# A minibinder against a DAGKc domain: variants across the interface

This site on a DAGKc domain-containing protein from commelinids poses a mixed chemical problem. Its helices and strands present nonpolar side chains that a partner can bury, while an exposed strand offers backbone groups that need hydrogen-bond partners once water is displaced.

Target sequence: MENSFEKNNMLKEFYIPTYIFMPESSVEQVSHIPSCPVIVFINTRSGGQLGHNLLITYRKLLNHAQVFDLLDETPDKVLHKLYNNVERLKRDGDTLASEIHRRLRLIVAGGDGTAGWLLGVVSDLKLVHPPPVATVPLGTGNNLPYSFGWGQEKSWHRS

Starting minibinder, 90 residues: MSAADSTPEEVLALLTSPSYIVVLLATFARDDPDDVGDVYDVTIRNRETGVAAPAIFQNLDEDDGEEREERSERTAPDGEVFDVTVRRRR

Predicted starting complex, target first:
Amino acid sequence: MENSFEKNNMLKEFYIPTYIFMPESSVEQVSHIPSCPVIVFINTRSGGQLGHNLLITYRKLLNHAQVFDLLDETPDKVLHKLYNNVERLKRDGDTLASEIHRRLRLIVAGGDGTAGWLLGVVSDLKLVHPPPVATVPLGTGNNLPYSFGWGQEKSWHRS
Amino acid sequence: MSAADSTPEEVLALLTSPSYIVVLLATFARDDPDDVGDVYDVTIRNRETGVAAPAIFQNLDEDDGEEREERSERTAPDGEVFDVTVRRRR
């Protein structure tokens, strides 16, 4: 069921057509180039049941194909596939793919470890112009007191 | 009103609401930076309920380096009004 949010003209500014992720699909005819195309990564293990609800809500507001459950796909796989597809589309003269590549932004919802994971992936891609990242902290199941930055011989751990 | 006055359940419910998500997206939709950007602490508060949630924006390049904090108002499609604070962290 579509609600007033899904029909809002502002949301088209964030929309990425499915074919950008799946270059074998038919190229969509889109008259509007999004000013702020986003890829959304959600750790549905974070925030208890609300992580799953967040996934559903983002997928209703945006293209289902641009919102990823991190339990299903890792950000390195998603981003490598995306950049490869976009480069091919740009080479074929696809102006929309070129602008999406230029304007791309990332959202990650999860705990501290999730955000660090995505930022590390972005850094490892060695992009000339890394996409901006928005982190949405979810309440986490990580209840590790003194896990990071405490004064003993601390270490980088995933929990 | 700060995020510290909200229960974890209230904050998580806000984070999953369509109104908050649209406001977050609109706030994030700034001009694309050319260079390595600063880190910003963002607070989005529903004016009616007082419930607030944080976000962190990174890799944005801003020409307003003299401005350490920006405050604004955003109205979601359903009419809910949010107070938004974007503060440069460093």

All structures here are predicted, and the effect of each change is judged from the modelled interface rather than measured.

In the starting model, binder helix 1 lies against target L50, N53 and L54, and helix 2 runs from target T57 and L61 toward F14, V38 and I107. Binder strand 2 pairs with the target backbone at V133 and T135. Each variant is made from, and compared with, the incumbent, meaning the best design so far. Changes always refer to binder residues.

## Helix 1 and the outer face of helix 2

Together, L12A and Y20F leave predicted binding about the same. Alanine in helix 1 meets target L50 as leucine does, and position 20 in helix 2 has no steady target contact with or without its hydroxyl. The pose shifts, bringing binder V22 against target M10 and binder P54 against target P137, to no net benefit.

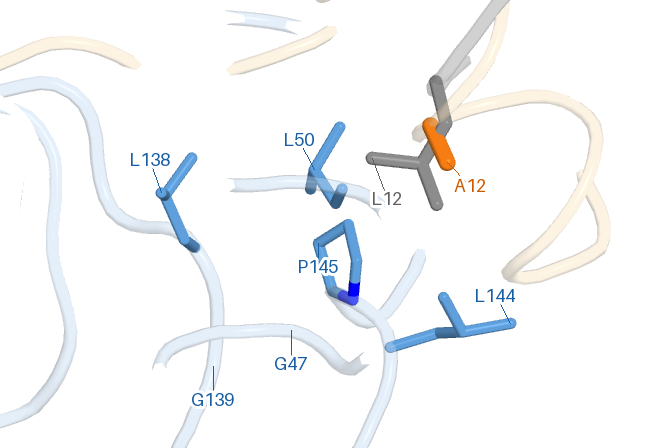
L12A near target L50, L138 and L144, with the old side chain in gray, the new one in orange and target residues in blue. Here and below, any dashes link polar atoms that lie close in one sampled model; a bond that most other predictions lack is treated as absent in the text.

Y20M gives a poorer predicted binder. Neither tyrosine nor methionine steadily touches the target, and binder P54 even gains contact with target P137, so the contacts do not explain the loss. An aromatic ring here may support the binder's own fold.

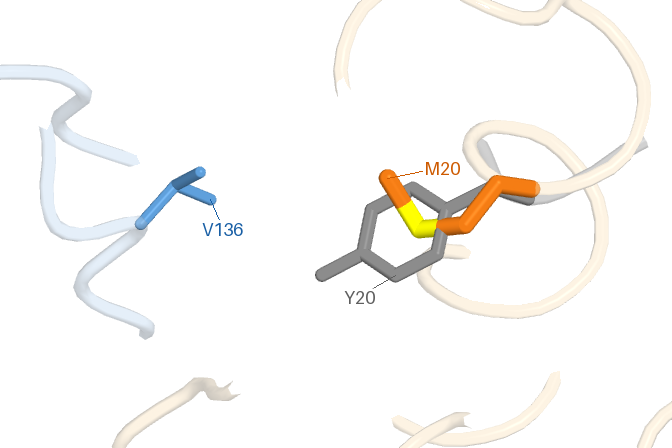
Y20M, with target V136.

L12A alone makes a better predicted binder and becomes the incumbent. Contact with target L50 persists, so a methyl group apparently suffices and may fit more easily than leucine's branched chain. By comparison, Y20F seems to cancel this benefit in the earlier pair.

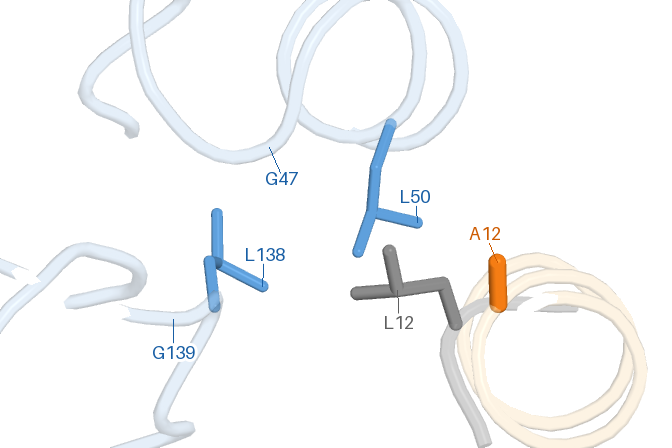
L12A among target G47, L50, L138 and G139.

## The buried face of helix 2 and the paired strand

With L25K and F28Y, the variant is a far poorer predicted binder, and its position on the target is uncertain. In the incumbent, L25 rests against target F14 and V38, while F28 nestles among target R105, I107 and P132 to A134. Burying a charge or a hydroxyl here is probably costly, though the pair does not separate the effects.

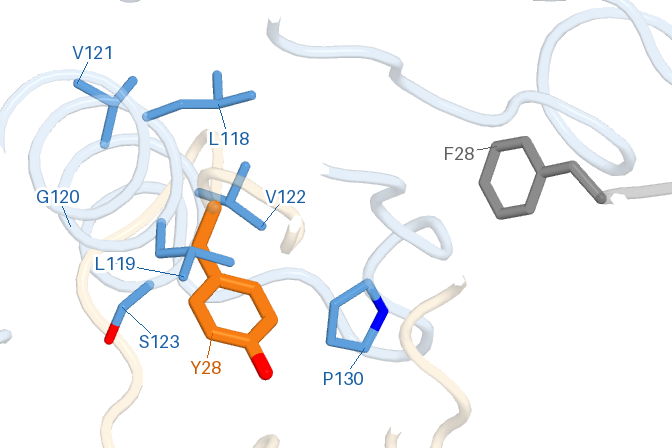
F28Y laid onto the earlier design's pose, near target L119, V122 and P130.

Combining I21Y with P77N also yields a much poorer predicted binder. Tyrosine keeps isoleucine's contacts with target Y58 and L61 but trades T57 for L62, and loop position 77 grazes target M10 instead of N8. The binder shifts, losing contacts that include the backbone hydrogen bond from its F28 to target R105. The larger ring may be displacing helix 2.

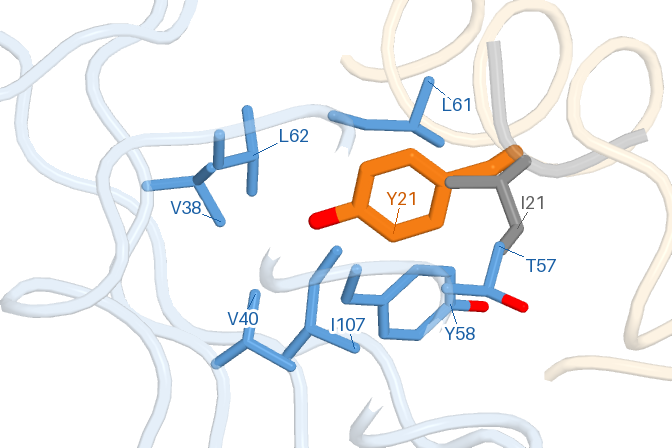
I21Y among target T57, Y58, L61 and L62.

The variant carrying D32L and F57W is a poorer predicted binder. Loop position 32, previously without steady contact, now brushes target R105, and the enlarged ring on strand 2 moves from target A134 to P132. Binder D34 gains a salt bridge to target R105, but binder L25 loses target V38, which may matter more.

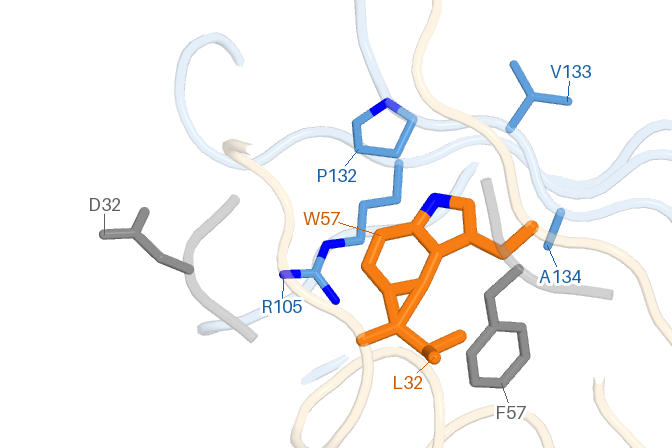
F57W and D32L, with target R105, P132, V133 and A134.

I56V makes no appreciable difference to predicted binding, and the incumbent stays. Both residues hydrogen-bond to target T135 backbone to backbone, an interaction that does not require isoleucine's extra carbon.

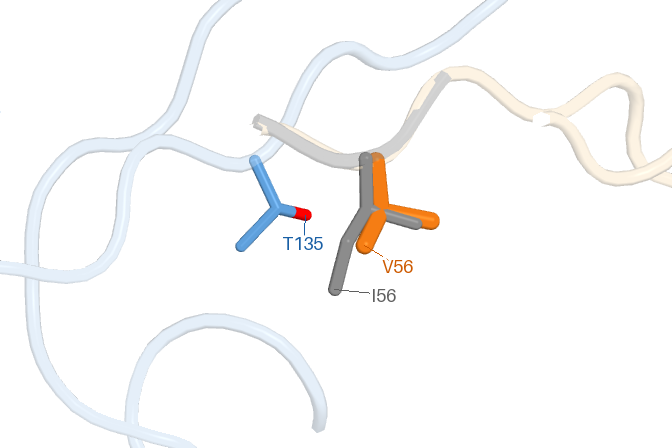
I56V beside target T135.

## The helices and the adjoining loop

A12G with L25K produces a far poorer predicted binder, with no reliable placement on the target. Glycine removes the methyl group that meets target L50 and can loosen a helix. Lysine brings a charge to the spot facing target F14 and V38. Both variants containing L25K lack a dependable pose, which casts suspicion on it without isolating it.

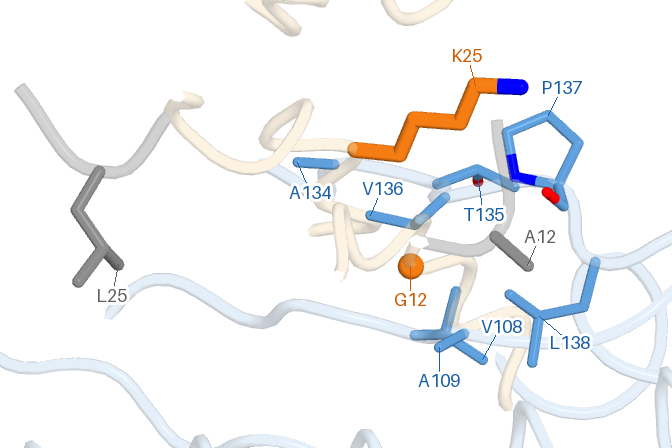
L25K and A12G laid onto the earlier design's pose, with target V108, A109 and A134 to L138.

Pairing A12I with L25Y makes a much poorer predicted binder. Isoleucine only skims target L50, while tyrosine keeps target F14 but reaches L62 and I107 instead of V38. As the pose shifts, binder P18 loses target T57 and binder A29 loses target F14. Added bulk may prevent the helices from seating as before.

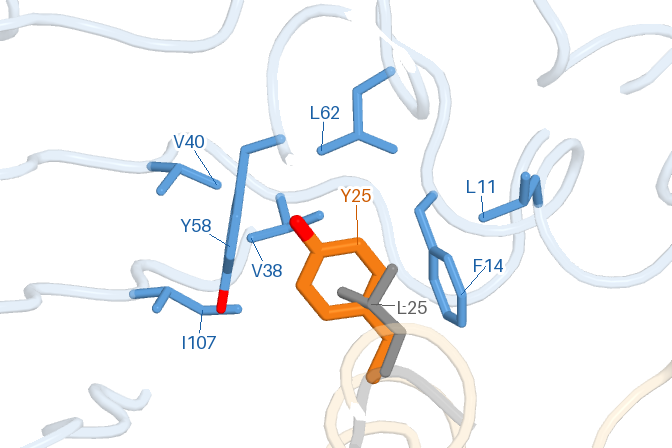
L25Y among target F14, V38, L62 and I107.

I21R is a poorer predicted binder than the incumbent. Arginine keeps target T57 and Y58 and adds a hydrogen bond to T57, but gives up L61. Binder T16 and P18 lose their hold on target T57, although helix 1 gains contacts with target L144 and P145. A long, charged chain appears to suit this spot less than a compact nonpolar one.

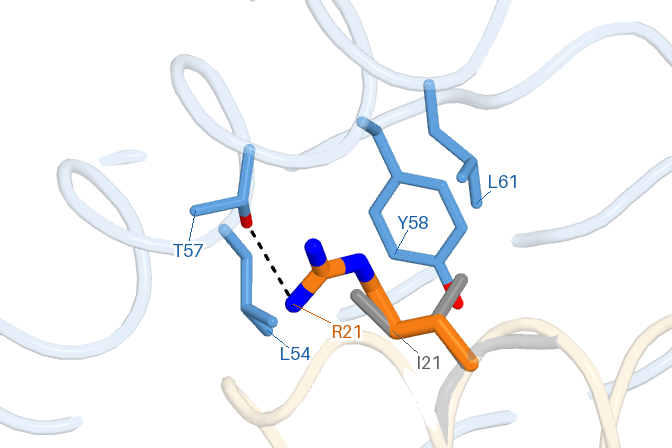
I21R with target L54, T57, Y58 and L61.

T16V and I56V together come out level with the incumbent and are not kept. Despite a shift in pose, V16 in helix 1 still lies against target N53 and L54, and the hydrogen bonds to target T57 and T135 survive. Both bonds use the binder's backbone, which may be why threonine's hydroxyl is dispensable.

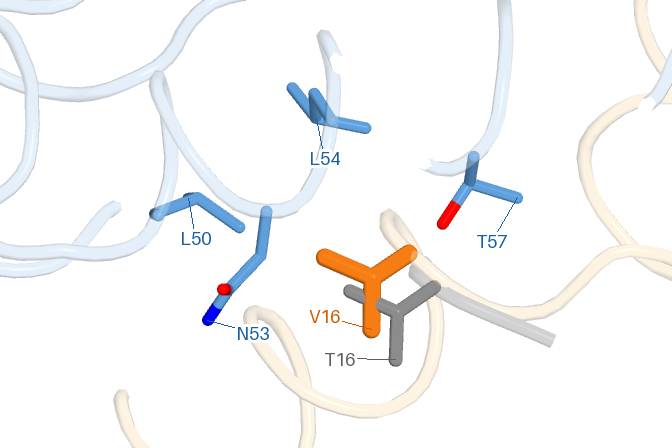
T16V near target L50, N53, L54 and T57.

T16H is neither a better nor a poorer predicted binder. Histidine stays against target N53 and L54 and hydrogen-bonds to T57 and the backbone of N53, replacing threonine's backbone bond to T57. Binder P18 meanwhile loses target T57, so gains and losses may balance.

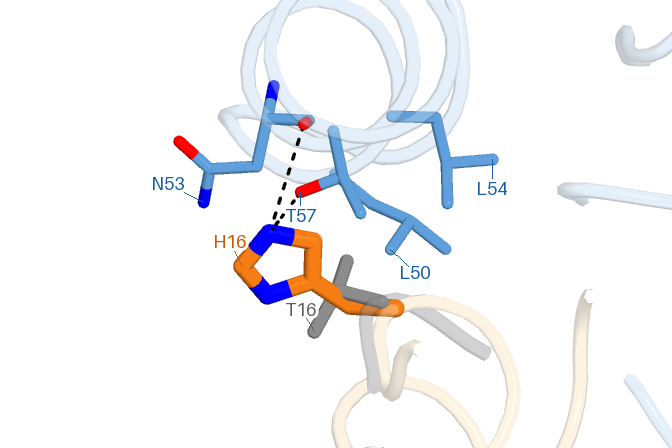
T16H near target L50, N53, L54 and T57.

A far poorer predicted binder results from T16W with L25S. Tryptophan adds contact with target L50 but loses the backbone hydrogen bond to T57, and serine keeps target F14 but no longer reaches V38. In the shifted pose, binder P18 and I21 also leave target T57. Crowding at position 16, an underfilled pocket at 25, or both could be responsible.

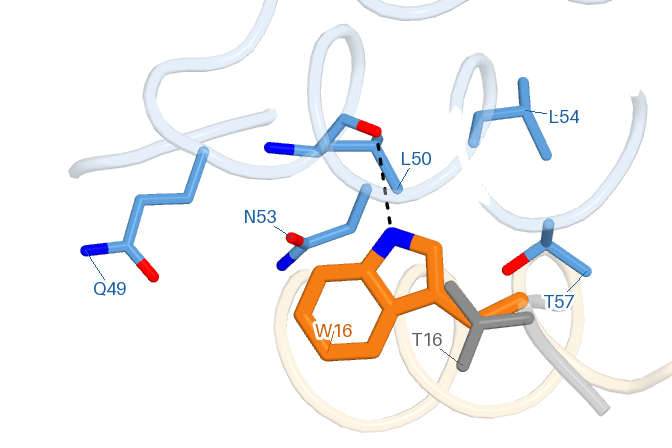
T16W with target Q49, L50, N53, L54 and T57.

A29I plus N59Q gives a poorer predicted binder. Loop position 29 still meets target F14 and C36, and position 59 on strand 2 remains in marginal contact with target P132. However, the pose moves and binder L25 parts from target V38, perhaps because isoleucine props up the end of helix 2.

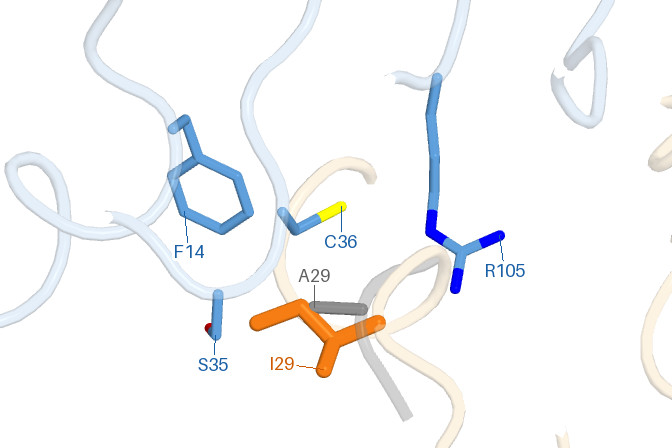
A29I among target F14, S35, C36 and R105.

L24R alone makes a far poorer predicted binder, for which no trustworthy pose emerges. The original leucine in helix 2 only lightly touches target Y58 and V136, so lost contacts hardly account for the size of the drop. Arginine may put charge and bulk where neither fits, or disturb the binder's own core.

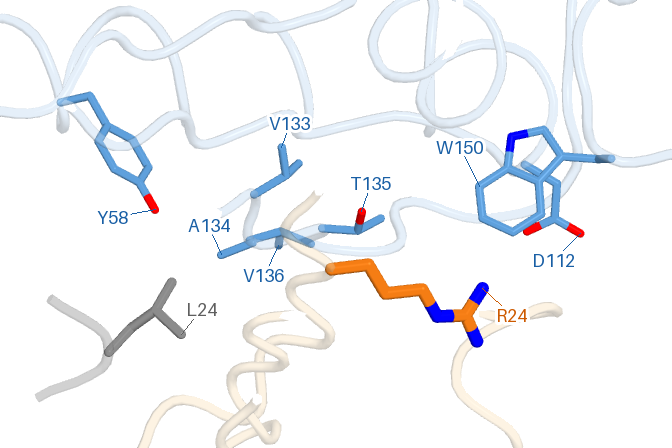
L24R laid onto the earlier design's pose, near target Y58, D112 and V133 to V136.

## The binder's strands and their surroundings

D38G and D61G together give a better predicted binder, which becomes the incumbent. Neither position 38 in strand 1 nor position 61 in a loop steadily touches the target, before or after, so contacts offer no explanation. Reduced negative charge or added backbone freedom might help, and neither change can be credited alone.

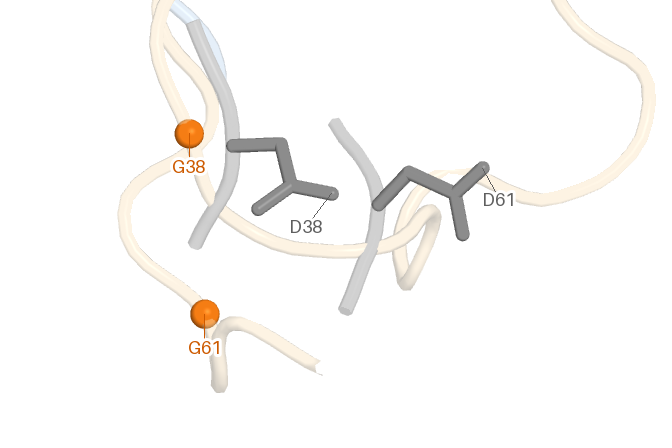
D38G and D61G, with no target residue close enough to be drawn.

I21V with I56E leaves predicted binding essentially unchanged, and the pair is not carried forward. Valine preserves the contacts with target T57, Y58 and L61, as suits a similarly branched nonpolar residue. Glutamate keeps the backbone pairing with target T135 despite its charge.

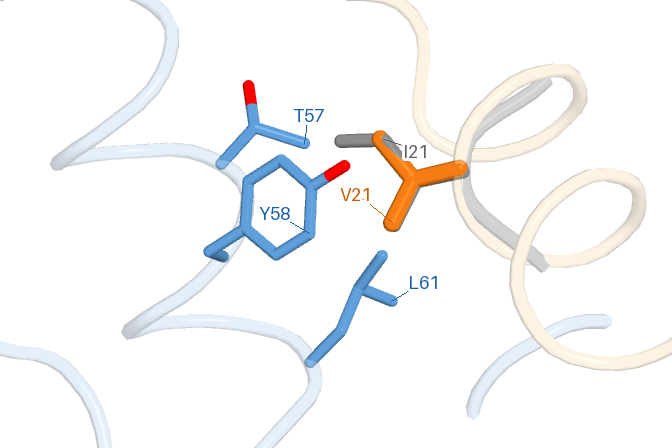
I21V beside target T57, Y58 and L61.

## The whole interface

The best design overall carries L12A, D38G and D61G. It is a better predicted binder than the start, and its interface is modelled with confidence.

Final sequence: MSAADSTPEEVAALLTSPSYIVVLLATFARDDPDDVGGVYDVTIRNRETGVAAPAIFQNLGEDDGEEREERSERTAPDGEVFDVTVRRRR

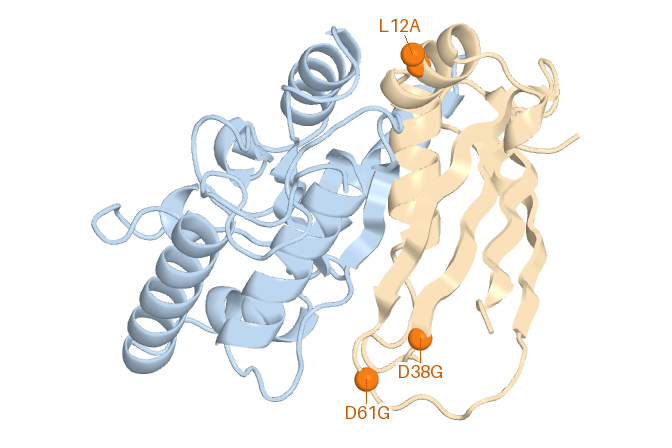
The final complex, with the target in pale blue, the binder in pale orange and side chains that differ from the start as orange spheres.

The predictions favor a closely fitted nonpolar face on binder helix 2. That means isoleucine or valine at 21 against target T57, Y58 and L61, leucine at 24, and leucine at 25 reaching target F14 and V38. Binder F28, beside target I107 and P132, and the small A29 complete this face. The evidence at 25, 28 and 29 comes only from paired changes.

In helix 1, the predictions prefer alanine to leucine at 12, opposite target L50, while 16 accepts threonine, valine or histidine. Strand 2 pairs with target V133 and T135 through its backbone, and binder position 56 tolerates isoleucine, valine or glutamate. Away from the contacts, the favored choices are tyrosine at 20 and glycines together at 38 and 61.

The changes to avoid, on these predictions, are those that put positive charge into the buried face of helix 2, or bulky rings or polar side chains at 21 and 25. A new hydrogen bond or salt bridge is not expected to help when it comes at the cost of this nonpolar packing.